The target is a phage protein, and the binder is a nanobody of 113 residues. All structures and outcomes here come from computation, and none has been tested by experiment.

Target sequence: MQLTIKNKDLNTLYRVLDKIKITNMRANRGRAKLLAKVVDKINEYAKDETDLIDMYAAKDKDDKFVIDEHKNIKLADPAKLDELNDLLNELADEEIVIKGGEYSKRFIDFLNFLEECEDEFTSSEIILIDNILEQFEESKKGE

Starting design: QVQLQESGGGLVQPGGSLRLSCAASGTGLLVGLVGWYRQAPGKERELVASIRSSGSTEYAESVEGRFTISRDNVKNTLYLQMNSLKPEDTAMYYCRDLFRGSWGQGTQVTVSS

A model of the two together, with the target as the first chain:
Amino acid sequence: MQLTIKNKDLNTLYRVLDKIKITNMRANRGRAKLLAKVVDKINEYAKDETDLIDMYAAKDKDDKFVIDEHKNIKLADPAKLDELNDLLNELADEEIVIKGGEYSKRFIDFLNFLEECEDEFTSSEIILIDNILEQFEESKKGE
Amino acid sequence: QVQLQESGGGLVQPGGSLRLSCAASGTGLLVGLVGWYRQAPGKERELVASIRSSGSTEYAESVEGRFTISRDNVKNTLYLQMNSLKPEDTAMYYCRDLFRGSWGQGTQVTVSS
């Protein structure tokens, strides 16, 4: 069992997983393992974004960021702002894969619970949940 | 656009402590390089503390040793722990992405003399 999620959706996924009320311990153990992997991906995304910004940022002699008159990080080359923004947007839209591996049964236990979950969600959370459940349905056909 | 909302300000006596929080709303980021700014009465906004996703921090000289910035990437929340507060720390405090953030409403910190 695996899930494909965009980097920009990882925080929303964390919030969904964190707020769902689960009394079924099998589903709860599935949630716990999925949460752990989501946390790892969030931290990886944060590092990748920082590395991109760091590559374009102006630095002083002490390797500190230079701040401009608008109180923003100064780019080493201001003409490259659009290039940096394109890379950041590409990173945000990048799809990452969360694999269950040895925990695939627990992921399935959680996803079965999620199909019948009665919690209240925002519109963005519902869109994410729908995407996840569509992937789960497709995985049942092949697995 | 990420919209940031500051909280945790208040009135405190000199030598007291406050912890400010900054929560992001909407899709995406409080990832990367973020920090706290402040604006004292009659002064320009100044960067007080910043933190990279690696955990590396930078501080203005005026607050070094007294203030601690931290971040929870998972909760998408930035914190500023302020200890040993002085009357000159009185200001409106803002959190912001240092690359392309916008200004929020801020949270007022007032240190009574």

Residues are numbered sequentially along each chain, not by an antibody scheme. The starting design rests against both helices and loops of the target. On the helical side, binder V31 (CDR1) and S53 (CDR2) lie against target A46, while F99 (CDR3) sits among target I53, L84 and L88. On the loop side, binder L33 meets target F65 and I73, L98 pairs its backbone with target I73, and several framework residues gather around target K71. Binder R52 forms a salt bridge with target D54.

Each candidate makes one substitution in the incumbent, the best design so far, and is compared with it.

Binder L98, in CDR3, lies against target I73 and shares a backbone hydrogen bond with it. Could L98Y cost the binder some of its grip on the target?

Prediction: No, the grip tightens, and L98Y joins the incumbent. Tyrosine keeps both links to I73 and also reaches target I67 and K71. Its broad ring probably covers this loop's nonpolar surface, including the lysine's carbon chain, better than leucine does. Elsewhere, binder L29 gains contact with target A46 and E49, and L33 with target I67. The gain comes even though framework residues Y37, E44 and R45 lose their polar links to target K71.

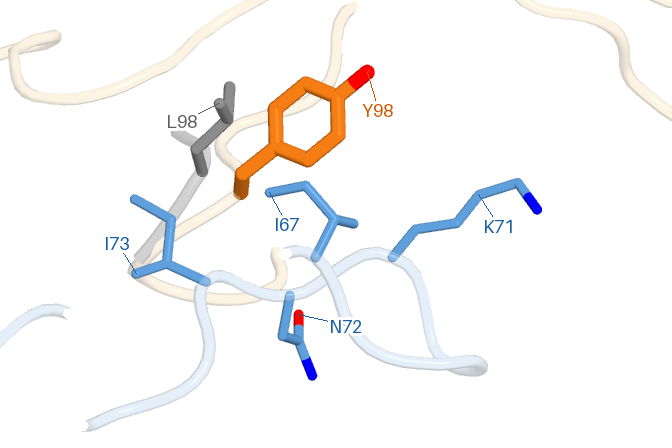
L98Y beside target I67, K71, N72 and I73, with the old side chain in gray, the new one in orange and target residues in blue. These views use one predicted model apiece and draw its polar contacts as dashes; the text follows the consensus of the predictions, so the two can differ.

Binder F99, next along CDR3, nestles against target I53, L84 and L88. Would the F99V variant be a stronger or a weaker candidate for binding the target?

Prediction: Neither; it seems equivalent, and the incumbent keeps F99. Valine holds on to I53 and picks up target I73, but gives up both leucines, while binder Y98 loses its side-chain contact with I73. This hydrophobic patch appears to accept a smaller nonpolar residue in a somewhat different arrangement.

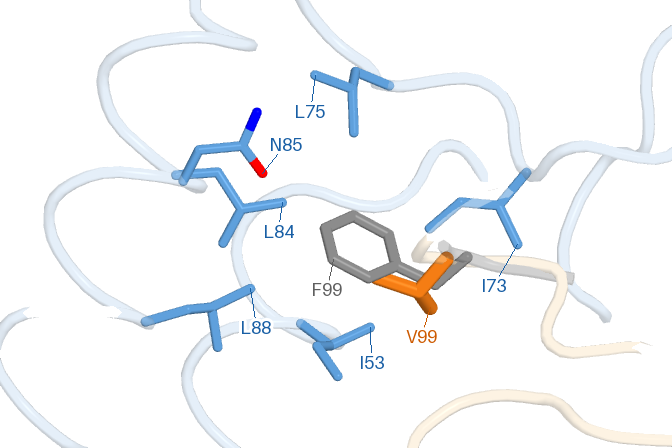
F99V with target I53, I73, L75, L84, N85 and L88.

Binder G101, in CDR3, only grazes target N72. Is the G101D variant a stronger binder?

Prediction: No, it is a far weaker binder. The model finds no reliable placement for it, so there are no new contacts to interpret. Glycine allows backbone shapes that other residues resist, and CDR3 may need that freedom here. There may also be no room for a charged side chain.

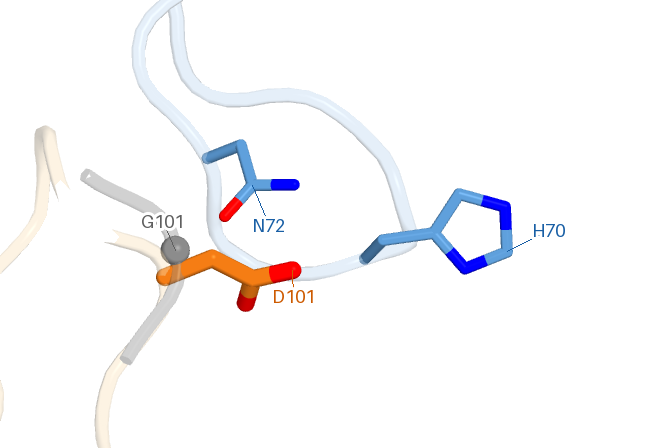
G101D near target H70 and N72.

In the incumbent, binder R100 of CDR3 forms a salt bridge with E49 on a target helix. Could R100Y loosen the binder's hold?

Prediction: No, the hold tightens, and the incumbent now carries L98Y/R100Y. Tyrosine replaces the salt bridge with a hydrogen bond to the same glutamate. An exposed salt bridge is often worth little, because water competes for both charges. A stiffer side chain that still reaches E49 may serve better than a flexible arginine.

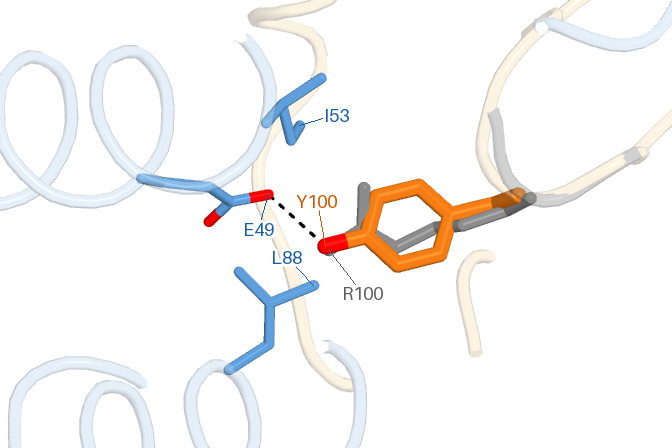
R100Y with target E49, I53 and L88.

Binder S53, in CDR2, now rests against target T50. Would S53L make a stronger or a weaker candidate for binding?

Prediction: Weaker, it seems, so serine stays. Leucine touches target A46 and K47 as well as T50, and the backbone of binder T27 gains a hydrogen bond to target Y45. However, binder Y98 loses its contact with target K71. The extra bulk against the helix may shift the nanobody enough to disturb its fit on the loop.

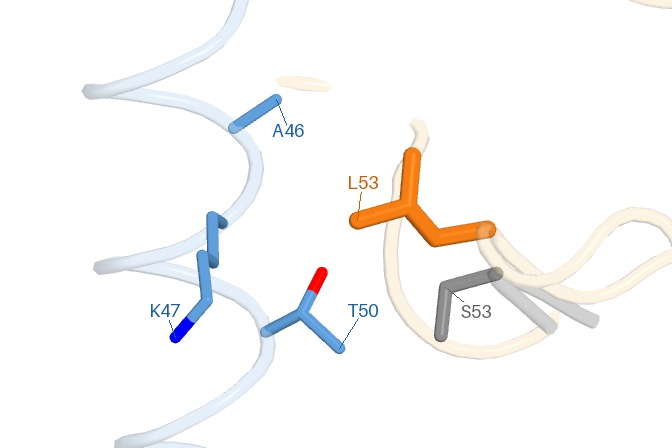
S53L against target A46, K47 and T50.

Binder Y98 covers target I67, K71 and I73 and pairs its backbone with I73. Is the Y98M variant a stronger binder?

Prediction: No, it binds more weakly. Methionine preserves the backbone hydrogen bond but loses the side-chain packing against the loop, and a new contact between binder L29 and target E49 does not compensate. A slim, flexible chain is apparently a poor substitute for a flat ring here.

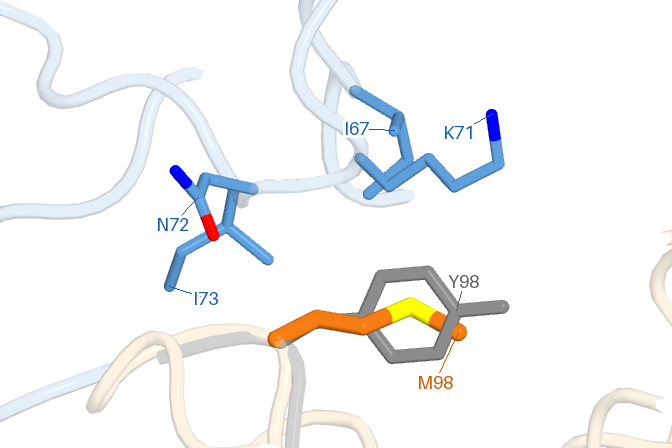
Y98M beside target I67, K71, N72 and I73.

The incumbent still has Y98, its ring spread over target I67, K71 and I73. Could Y98D cost the binder some of its grip?

Prediction: Yes, the grip loosens greatly, and the model cannot settle on a bound arrangement. Although target K71 offers a positive charge nearby, the tyrosine's other partners are isoleucines. A short, charged aspartate would probably cover little of that surface and be costly to strip of water.

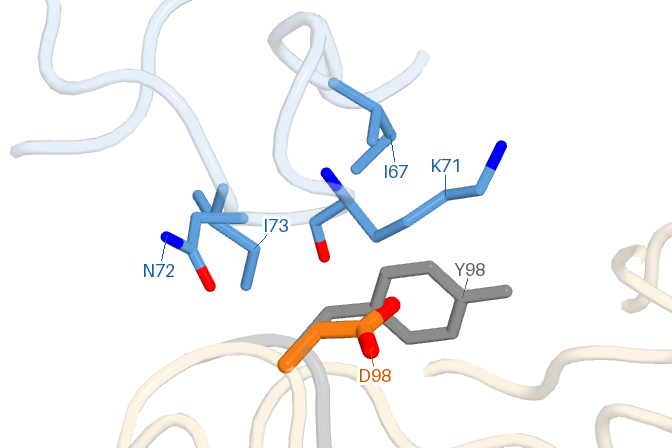
Y98D with target I67, K71, N72 and I73.

Binder Y100 makes a hydrogen bond to target E49. Would the Y100H variant bind more strongly or more weakly?

Prediction: More weakly, it seems, and tyrosine stays. Histidine makes no lasting contact with the target. It can donate a hydrogen bond, but it is shorter than tyrosine and probably cannot bring its donor close enough to E49.

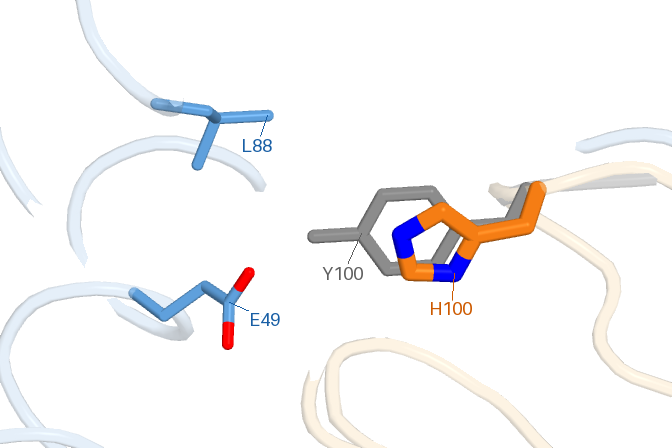
Y100H near target E49 and L88.

Binder G28, in CDR1, brushes target Y45 and E49. Is the G28L variant a stronger binder?

Prediction: No, it is a weaker one. Leucine merely skims the same residues and target A92, while binder S53 gains a hydrogen bond to target T50. These contacts do not explain the decline. One possibility is that CDR1 loses the flexibility of glycine and gets no snug packing in return.

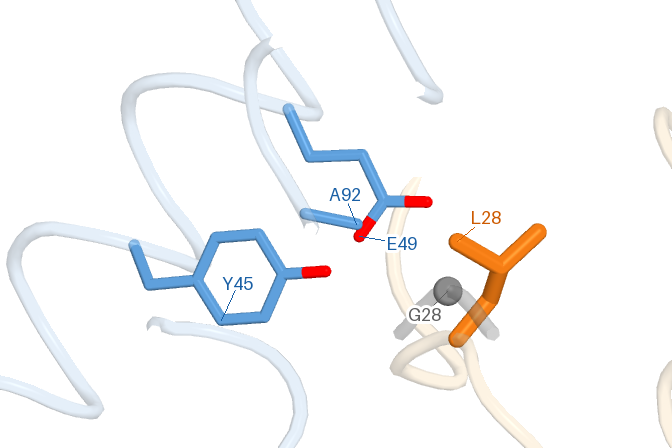
G28L near target Y45, E49 and A92.

The hydroxyl of binder Y100 is within hydrogen-bonding reach of target E49. Could Y100F weaken the binder's hold?

Prediction: Yes, the hold loosens. Phenylalanine makes only glancing contact with E49. Because it differs from tyrosine by the hydroxyl alone, this comparison points to that group as the useful feature. Together with the histidine result, it suggests that the position needs a donor at the right distance, and that a ring is not enough.

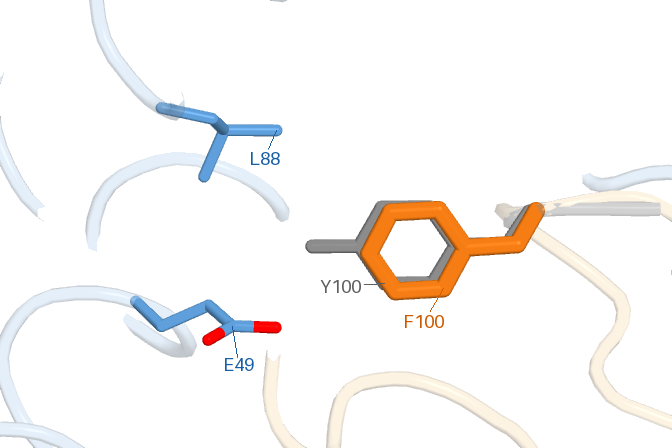
Y100F with target E49 and L88.

Binder R52, in CDR2, forms a salt bridge with target D54, hydrogen-bonds to the backbone of target D63 and leans on target F65. Would R52Y be a stronger or a weaker candidate for binding?

Prediction: Stronger, it seems, and the incumbent becomes L98Y/R100Y/R52Y. Tyrosine gives up both polar links and lies against target K64 and F65, while binder V31 gains contact with target T50. A ring resting on a phenylalanine and a lysine's carbon chain is plausibly worth more here than arginine's charged interactions.

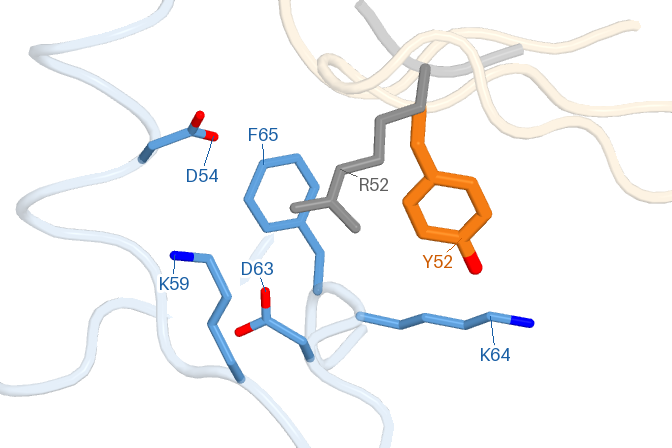
R52Y among target D54, K59, D63, K64 and F65.

Back in CDR3, binder Y98 keeps its contacts with target I67, K71 and I73, including the backbone bond to I73. Is the Y98I variant a stronger binder?

Prediction: No, it is much weaker. Isoleucine touches only target N72, and the backbone bond disappears. Binder Y100 gains contact with target L88, but the helical side loosens elsewhere: binder V31 parts from target T50, and framework residues N73 and V74 part from target A46 and I42, respectively. Leucine, methionine and tyrosine all keep the backbone bond, so isoleucine's branch close to the main chain may obstruct the pairing and displace the binder.

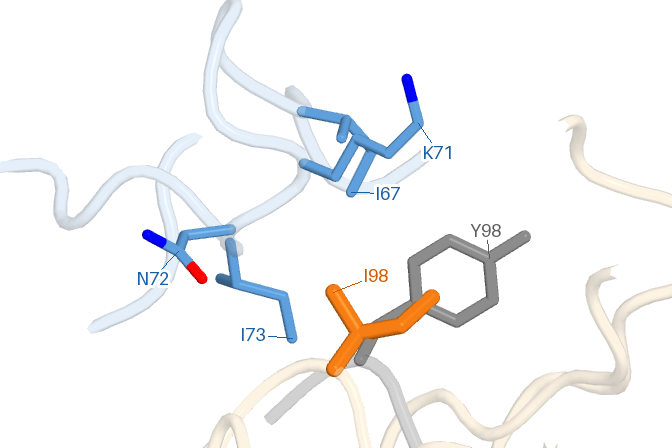
Y98I beside target I67, K71, N72 and I73.

Binder E58, in CDR2, forms a salt bridge with target K64. Could E58G cost the binder some of its grip?

Prediction: Yes, the grip loosens, so glutamate stays. Glycine has no steady contact with the target. Losing the charge pair is the simplest explanation, although glycine may also make this stretch of the nanobody less rigid. Salt bridges evidently have to be judged one at a time.

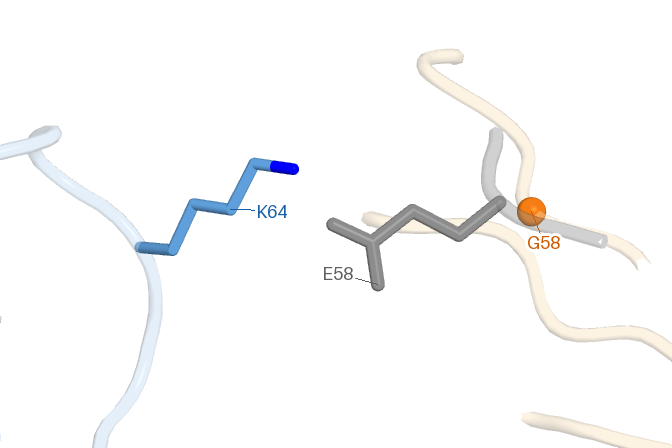
E58G near target K64.

Binder L29, in CDR1, fits against target Y45 and A46, and its backbone hydrogen-bonds to target E49. Would L29R bind more strongly or more weakly?

Prediction: Far more weakly, it seems. Arginine lies along Y45 and E49, forms a salt bridge with E49 and hydrogen-bonds to target N11. Binder V31, Y52 and S53 also find new contacts. However, V31 leaves target A46 and T50, and binder Y100 loses its hydrogen bond to E49. The long side chain probably pushes CDR1 out of its seat and may compete with Y100 for the glutamate.

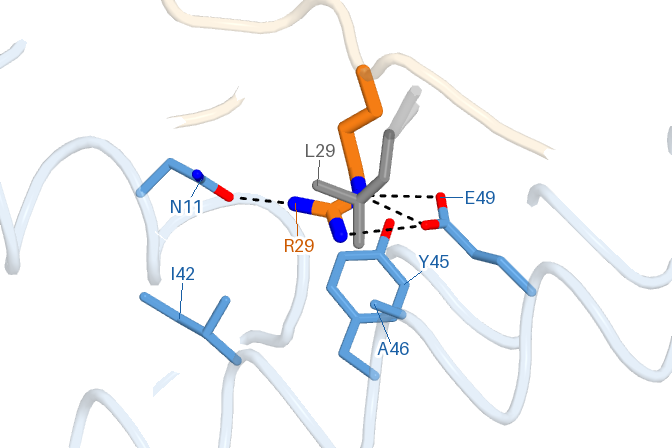
L29R with target N11, I42, Y45, A46 and E49.

The incumbent retains L29, with its side chain on target Y45 and A46 and its backbone bonded to E49. Is the L29F variant a stronger binder?

Prediction: No, it is far weaker, and leucine stays. Phenylalanine keeps these contacts and extends to target N11 and I42. Yet binder V31 again loses target A46 and T50, and binder N73 loses its backbone hydrogen bond to N11. Both larger replacements dislodge V31, which suggests that size is the problem regardless of charge.

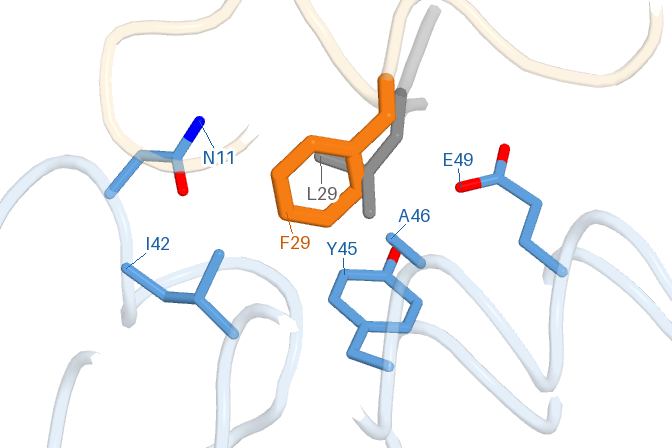
L29F against target N11, I42, Y45, A46 and E49.

The best design overall is R52Y/L98Y/R100Y. It is predicted to bind far better than the starting design, and its interface is modelled with confidence.

Final design: QVQLQESGGGLVQPGGSLRLSCAASGTGLLVGLVGWYRQAPGKERELVASIYSSGSTEYAESVEGRFTISRDNVKNTLYLQMNSLKPEDTAMYYCRDYFYGSWGQGTQVTVSS

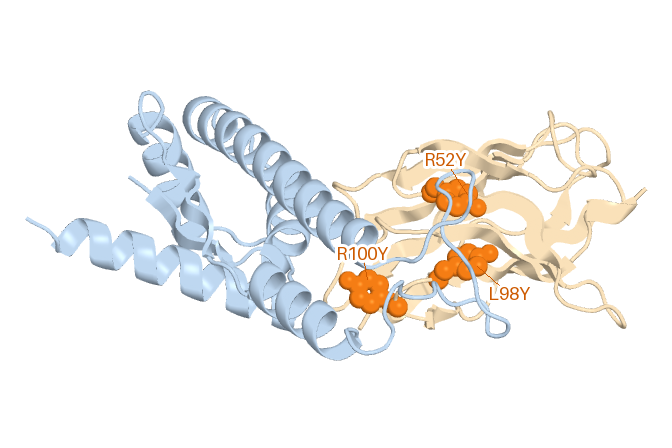
The whole final complex, with the target in pale blue, the binder in pale orange and the side chains that differ from the start as orange spheres.

On the target's loop side, the predictions favor aromatic rings laid over nonpolar surface. Binder position 98 does best with tyrosine, which covers target I67, K71 and I73 while preserving the backbone bond to I73. Position 52 prefers tyrosine to arginine against target K64 and F65, and position 58 prefers to keep its glutamate opposite K64. Binder L33, Y37, R96 and W103 also support this side, though no candidate tests them.

On the helical side, the predictions favor a close fit with modest side chains: leucine at binder position 29, with V31 seated on target A46 and T50, and a small serine at 53, which hydrogen-bonds to target D54 in the final model. Position 100 does best with a tyrosine whose hydroxyl reaches target E49, while position 99 accepts either phenylalanine or valine beside target I53. Binder framework residues N73 and V74 extend the interface toward target N11 and I42.

The predictions argue against extra bulk at binder positions 29 and 53, against methionine and especially aspartate or isoleucine at 98, and against the replacements tried for the glycines at 28 and 101. Throughout, they favor substitutions that leave the binder well seated on both helix and loop, since a side chain can gain contacts of its own while costing the design more elsewhere.